Designing a small helical binder for a bacterial histidine phosphatase family protein

How does a small, highly charged protein cover a greasy surface? The site on this bacterial histidine phosphatase family protein is a helix and neighbouring loops rich in leucine, isoleucine and phenylalanine, bordered by polar and basic side chains. Covering them shelters oily groups from water, but also takes water from any charge caught in between.

The target sequence: MQTIYILRHFKVKDTITNKLNSKEFKTWIDLYDNSALEYLDIDIPQVDKVYVSSQNRAMMTADYFKLDYEQSDLLREVETFPFMNTRLKFSKHFWLIISRVLWLLNITSKETKQDTIKRAKEFIEQLKNNNQEETVLIISHGLFLSIFIKELRYRKYFGTTDFHLKNGVIYKLQLS

The starting binder, 69 residues in four helices: DIDDLVDVAPDFMDIVDEGENFEGLKPYLELAKKGIKKLVKQAKKNGNDEETEDLELLETIIEKALDKL

Co-folded model of the target and the binder:
């Protein structure tokens, strides 16, 4: 594996602005992955293989370019969930921020940061076992890809990236 | 109060996404804790037991996060 291209799925068209209780927030999470995307006409590099997250927004991004790809559940985003059952209403951003803090600090019965790192390492091992692929494109999500890029840097894959990966921008990492 | 985190969400998400500058989370979580404490007092004053219990649980979650920082 010589070159890895990274693509964060296209931005989701999300119109919800009202505060949500826990049940409404869970409904919004499901709706988000089934919502339309803001598509961009970008140049897709020629690669030996494309891997895509099993979540709809990533598959819809790949489908826009009519790519042949392999799905991987290892490439899924860090799960967002209602961290309490309540009729109190909070903004979707408050629910998201607290959920991410709990993930970061390992204060959850759901996926922790260490679990996310583990599946990033597992996917990189799968790439290395497929030694006939010199170039790949990976279509996934913002938080997962940030962790994934860090694990690639430990393995001597370097390239220009953004601290916060932009939706619909292709980043190139090469083995040094 | 609680929605103040949303107004600074881009900077807060930078800190969370990076995962290496946990000290940057502290002022935002302290602000959230203060806002929740006000809401607990108001819910108790209004005699709303369900709201009080939920807000006290949320305060405990925020305090646990602060203790880990």
């Amino acid at each position: 594996m010589q070159t890895i291209y990274i693509l964060r799925h296209f931005k989701v068209k999300d119109t919800i602005t009202n505060k949500l209780n826990s049940k409404e927030f869970k409904t919004w999470i499901d709706l988000y992955d089934n919502s339309a995307l803001e598509y961009l006409d970008i140049d897709i590099p020629q690669v030996d293989k494309v891997y895509v997250s099993s979540q709809n927004r990533a598959m819809m991004t790949a489908d826009y370019f009519k790519l042949d790809y392999e799905q991987s559940d290892l490439l899924r985003e860090v799960e967002t969930f209602p961290f309490m059952n309540t009729r109190l209403k909070f903004s979707k951003h408050f629910w998201l921020i607290i959920s991410r803090v709990l993930w970061l600090l390992n204060i959850t019965s759901k996926e922790t940061k260490q679990d996310t790192i583990k599946r990033a390492k597992e996917f990189i091992e799968q790439l290395k076992n497929n030694n006939q692929e010199e170039t790949v494109l990976i279509i996934s999500h913002g938080l997962f890809l940030s962790i994934f890029i860090k694990e690639l840097r430990y393995r001597k894959y370097f390239g220009t990236t953004d601290f916060h990966l932009k939706n619909g921008v292709i980043y190139k990492l090469q083995l040094s | 109060d609680i929605d103040d985190l949303v107004d600074v969400a881009p900077d807060f998400m930078d800190i969370v996404d990076e995962g290496e500058n946990f000290e940057g989370l502290k002022p935002y979580l302290e602000l959230a804790k203060k806002g929740i404490k006000k809401l607990v007092k108001q819910a108790k004053k209004n005699g709303n037991d369900e709201e009080t219990e939920d807000l006290e649980l949320l305060e405990t979650i925020i305090e646990k996060a602060l203790d880990k920082l």

All structures and binding effects here are inferred by computation rather than observed. Each trial mutates the best binder so far, called the parent. Lys19 and all residues numbered above 69 belong to the target; the rest belong to the binder.

Following L29R and A65K, how does the binder compare with its parent? It is predicted to bind far worse. Leu29 in helix 3 rests on Val101, and Ala65 in helix 4 grazes Val101, Leu105 and Ile107. The variant has no reliable pose. Both mutations bring charge to a nonpolar patch, a plausible cost, though we cannot apportion it.

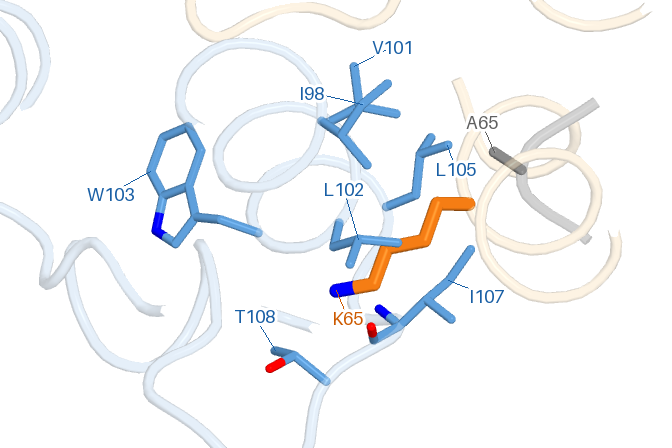
A65K laid onto the parent's pose near Val101, Leu105 and Ile107, with the old side chain gray, the new one orange and target residues blue. In every panel, a dashed line is a polar contact in that particular model; a bond that most other predictions lack is treated as absent in the text.

What do I2Q, D3P, E20A and L58R do to target engagement? Probably weaken it greatly. In helix 1, Ile2 lies against Phe90 and Phe94, while Asp3 forms a salt bridge with Lys19; loop residue Glu20 has no steady partner. Leu58 in helix 4 nestles among Phe83, Met84, Phe90 and Phe94. No dependable pose emerges. Burying arginine is one suspect, alongside the lost isoleucine and salt bridge.

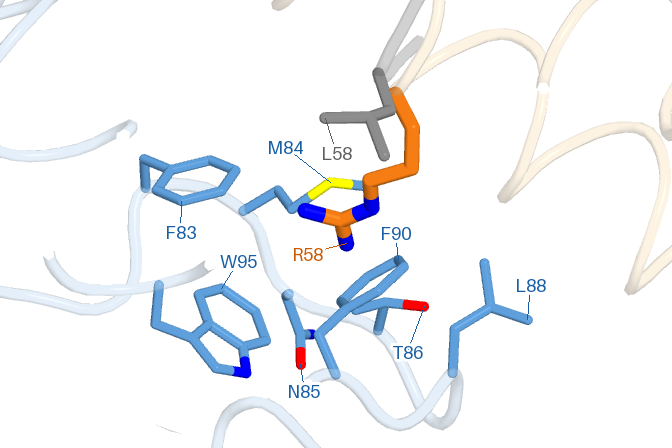
L58R laid onto the parent's pose near Phe83, Met84 and Phe90.

Is binding preserved, improved or reduced by G19T? Reduced, the prediction says. Loop residue Gly19 brushes Lys113; threonine brushes Leu104 too, while Leu69 loses its contact with Leu105. Perhaps the loop needs backbone angles that glycine reaches more easily.

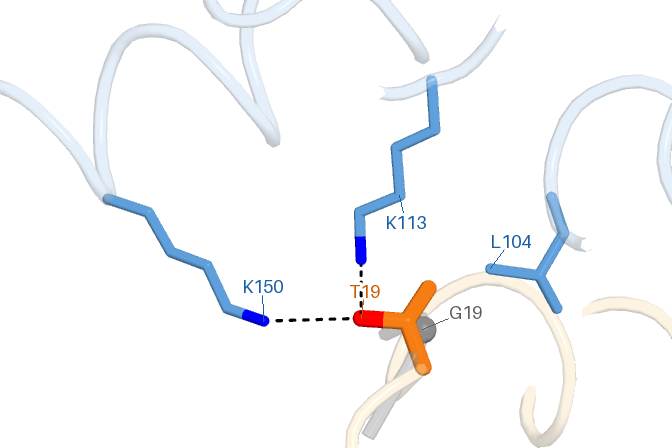
G19T beside Leu104 and Lys113.

We need a binder at least as good as the parent: does one with D14H and D54G clear that bar? No, it is predicted to fall far short. Asp14 in helix 2 hydrogen-bonds to His164. Asp54 in helix 4 hydrogen-bonds to Thr86 and lies against Met84 and Leu88. The variant cannot be placed with confidence. Both polar links are at risk, and glycine may also loosen the helix.

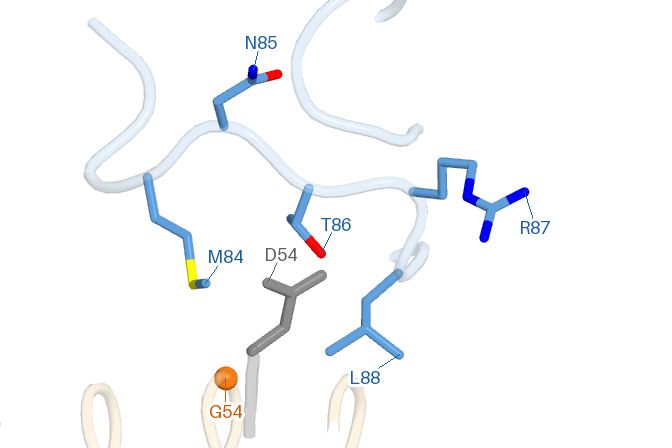
D54G beside Met84, Thr86 and Leu88.

How would you describe the outcome of D14Y, D17Y, D54Q and I61M? Impaired binding, as modelled. Tyr14 trades the hydrogen bond to His164 for packing there and on Phe163. Nearby Tyr17 reaches Leu143 and His164, where aspartate had no steady contact. In helix 4, Gln54 keeps the Thr86 bond but leaves Leu88, and Met61 meets Phe83 where isoleucine met Leu102. The added aromatic contacts apparently do not repay the losses.

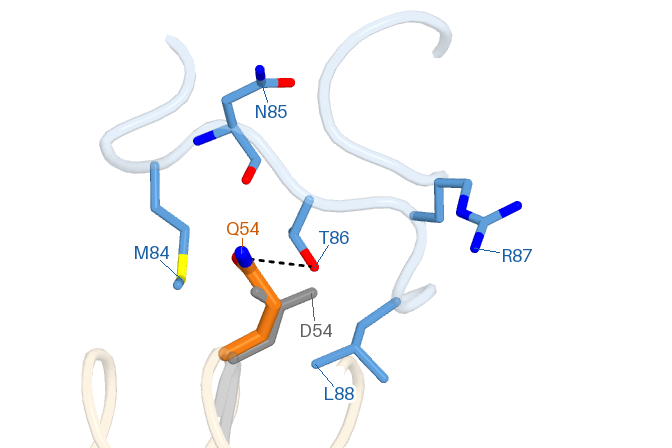
D54Q beside Met84, Thr86 and Leu88.

Could I2L boost affinity? Yes, it likely does, and this variant becomes the parent. Leucine touches Phe90 and Phe94 just as isoleucine did, so the partners alone do not explain the gain. Its branch sits farther from the backbone, which may suit the rings or helix 1 better.

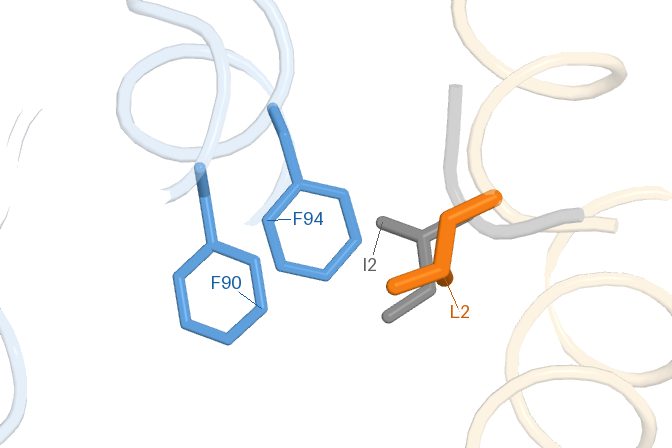
I2L against Phe90 and Phe94.

After E23K, A32L, L55Y and L57E, how does the binder compare? It is predicted to bind better, and all four mutations are carried forward. In helix 3, position 23 still has no steady partner, but Leu32 reaches Phe94, which alanine did not. In helix 4, Tyr55 and Glu57 retain their predecessors' contacts with Leu88 and Met84, respectively. Elsewhere, Asp3 gains a hydrogen bond to Ser91 and Asp11 one to His164, while Phe12 leaves Ile97 and Val101. The new cover on Phe94 may help, but no mutation is tested alone.

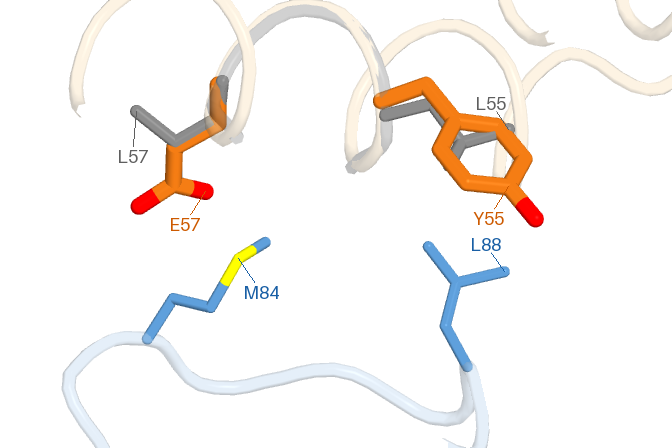
L55Y and L57E beside Leu88 and Met84.

What follows from K64Y for engagement? Probably a weaker hold. At this helix 4 position, both lysine and tyrosine lie against Ile107. The ring finds no new partner, and the contacts leave the loss unexplained.

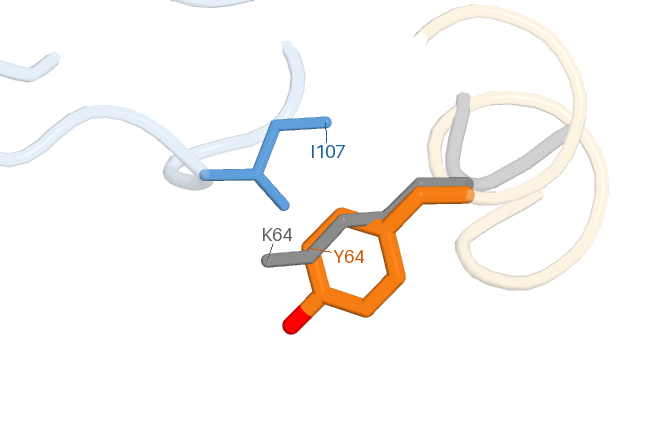
K64Y beside Ile107.

Does F12Y preserve, improve or reduce binding? It is predicted to preserve it, and the parent stays. Phe12 in helix 2 now leans on Arg100; tyrosine keeps that contact and adds Leu143, while Asp11 stops packing on His164. There seems to be room for a hydroxyl, but no reward.

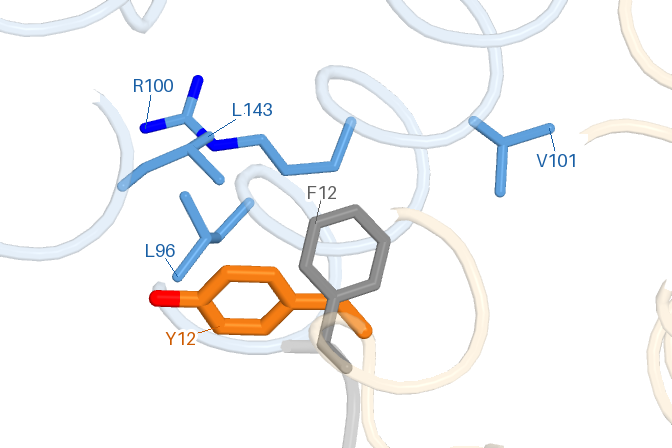
F12Y near Arg100 and Leu143.

Does a variant with D1E, F12I, D54Y and E57I at least match the parent? No, it falls far short in the prediction. Terminal Asp1 only skims Lys19, but Phe12 meets Arg100, Asp54 bonds to Thr86, and Glu57 rests on Met84. No trustworthy pose results. A bulky ring at 54 may crowd the target loop, although the other mutations could be responsible.

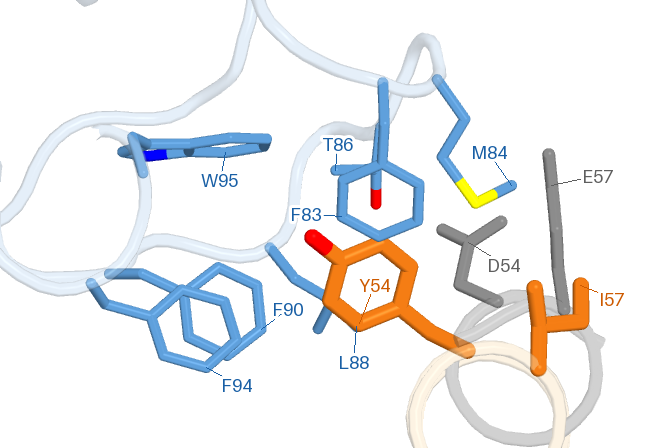
D54Y and E57I near Met84, Thr86 and Leu88.

What is the outcome of Y28F? Essentially unchanged binding is expected, so the mutation is not kept. Tyr28 in helix 3 has no steady contact, whereas phenylalanine reaches Ile97. Phe12 and Leu29 pick up Val101, but Leu69 leaves Leu105, so gains and losses may cancel.

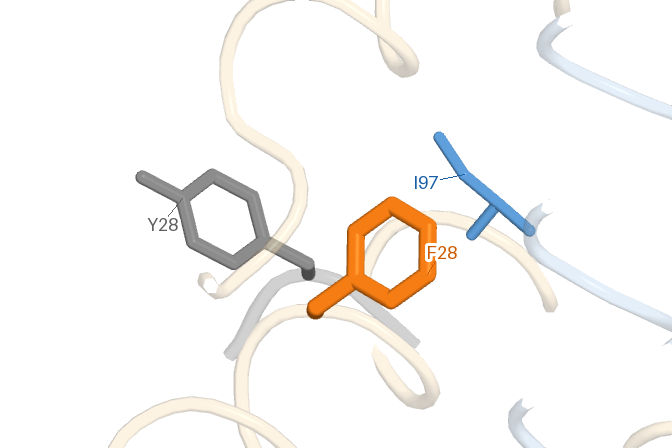
Y28F beside Ile97.

Might D54S strengthen binding? No, it likely stays level, and the parent remains. Serine keeps both the hydrogen bond to Thr86 and the contact with Leu88. This suggests that a small polar group suffices here, without the negative charge.

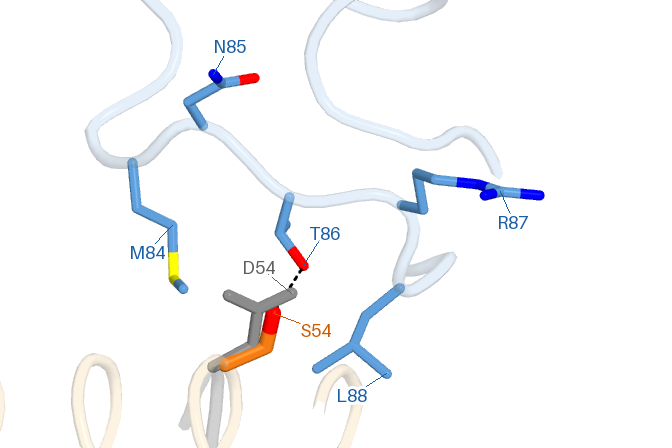
D54S beside Thr86 and Leu88.

With D17E and L58I, how does the binder fare against its parent? It is predicted to bind better, and both mutations are kept. Glu17 rests on Leu143, where aspartate touched Phe163. Ile58 retains Met84 and Phe90 but gives up Phe83 and Phe94. Meanwhile Phe12 moves from Arg100 to Ile97, Met13 gains Leu96 and Ile97, and Asp11 leaves His164. Helix 2 may be better seated on the nonpolar surface, though neither mutation can take sole credit.

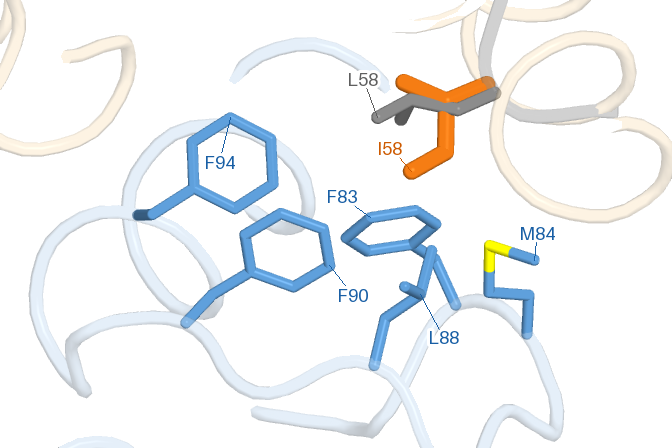
L58I among Phe83, Met84, Phe90 and Phe94.

What would F12M and E20T do to engagement? Probably little, and the parent stays. Met12 holds Ile97 but not Val101, and Thr20 loses the salt bridge that Glu20 now makes with Lys150. New hydrogen bonds from Glu17 to Lys150 and His164 may offset these losses and that of the Asp14 bond.

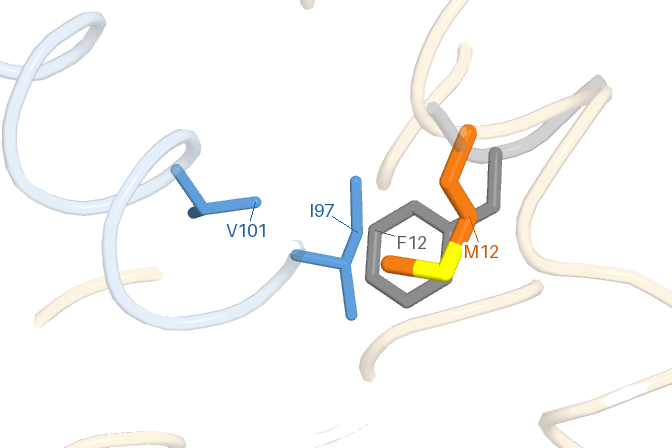
F12M beside Ile97 and Val101.

Is binding kept, raised or lowered by L2P, V6M, E17D and K68D? Greatly lowered, as computed. Pro2 keeps Phe94 but loses Phe90, although Met6 in helix 1 presses on His93 and Phe94, which valine only grazed. Asp17 exchanges Leu143 for a hydrogen bond to His164. In helix 4, Lys68 lay along Leu105 and Ile107; the shorter aspartate merely skims Ile107. Thinner nonpolar cover at both ends of the binder is a plausible cause.

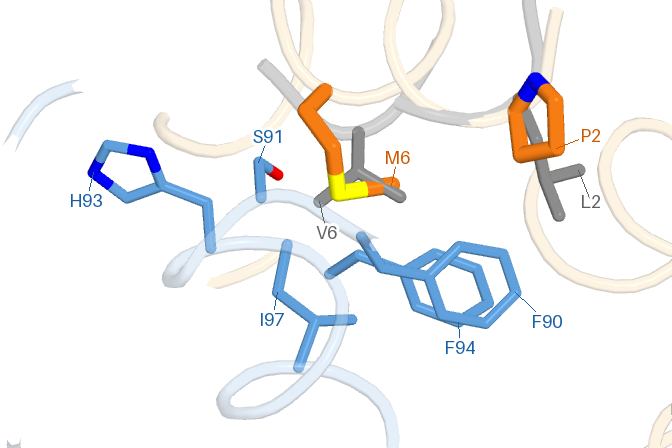
V6M and L2P near Phe90, His93 and Phe94.

Does the variant with D14E and Y28F meet the parent's standard? No, it is predicted to fall short. Glu14 loses the hold that aspartate had on His164. Phe28 again reaches Ile97, but Met13 leaves Leu96 and Ile97, and Val16 leaves Arg100, suggesting that helix 2 is unsettled.

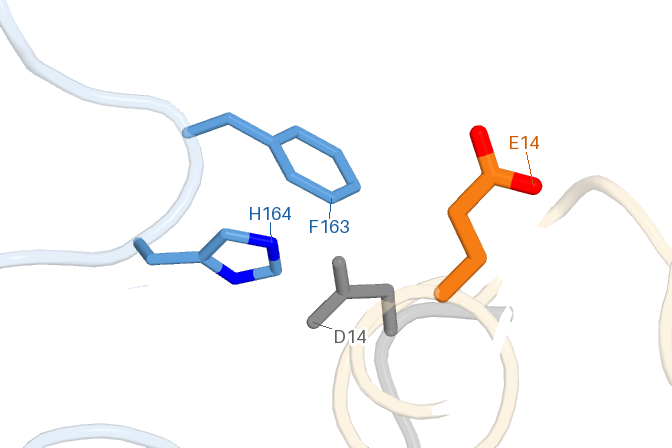
D14E near Phe163 and His164.

How would you judge D14E alone? Binding is modelled as about unchanged, and the parent stays. Glutamate loses the hydrogen bond but still touches His164, so that bond appears dispensable. The preceding loss may therefore reflect the combination, or Y28F behaving differently in this parent.

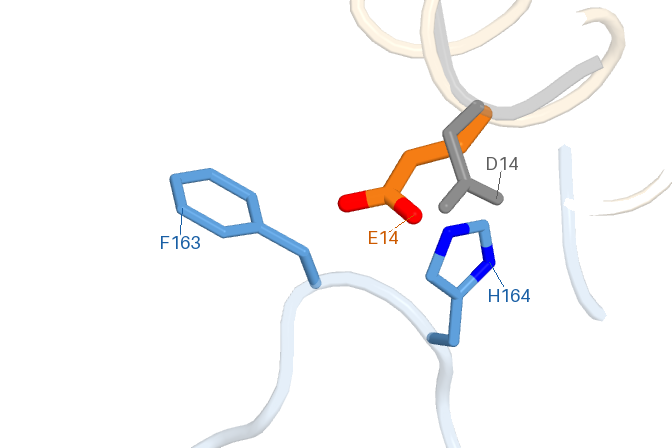
D14E alone, near Phe163 and His164.

Could D1E, L2I, V6I and L29E raise affinity? No, they likely reduce it sharply. In the parent, Asp1 skims Lys19, Leu2 covers Phe90 and Phe94, Val6 grazes His93, Phe94 and Ile97, and Leu29 meets Val101. The variant yields no convincing pose. It undoes the favorable I2L and again puts charge at 29, and either may contribute.

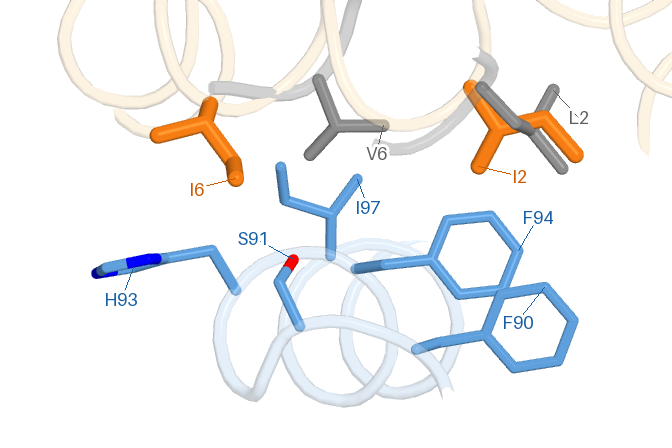
V6I and L2I near Phe90, His93 and Phe94.

The best design is thus the parent carrying I2L, D17E, E23K, A32L, L55Y, L57E and L58I. It is predicted to bind far better than the start, with a confidently modelled interface.

Its sequence: DLDDLVDVAPDFMDIVEEGENFKGLKPYLELLKKGIKKLVKQAKKNGNDEETEDYEEIETIIEKALDKL

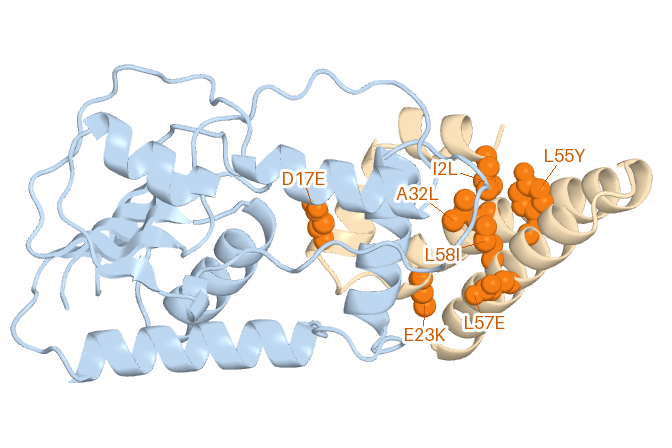
The final complex, with the target pale blue, the binder pale orange and side chains that differ from the start as orange spheres.

So what does this target want? The predictions favor nonpolar cover at the center: leucine over isoleucine at binder position 2 against Phe90 and Phe94, a hydrophobic residue at 58 against Met84 and Phe90, and sizable nonpolar side chains at 12, 13 and 29 along Leu96, Ile97 and Val101. Tyr55 and Ile61 extend that cover to Leu88 and Phe83, and Phe22 to Leu104.

Around the edge, they favor a small hydrogen-bonding residue at 54 for Thr86, glycine at 19, and long lysine chains at 64 and 68 beside Ile107. Acidic residues at 3, 20 and 50 pair with Lys19, Lys150 and Arg87, though none is tested alone. They disfavor threonine at 19 and tyrosine at 64 and, on the less certain evidence of combined mutations, charge at 29, 58 or 65, proline early in helix 1, and glycine or a bulky ring at 54.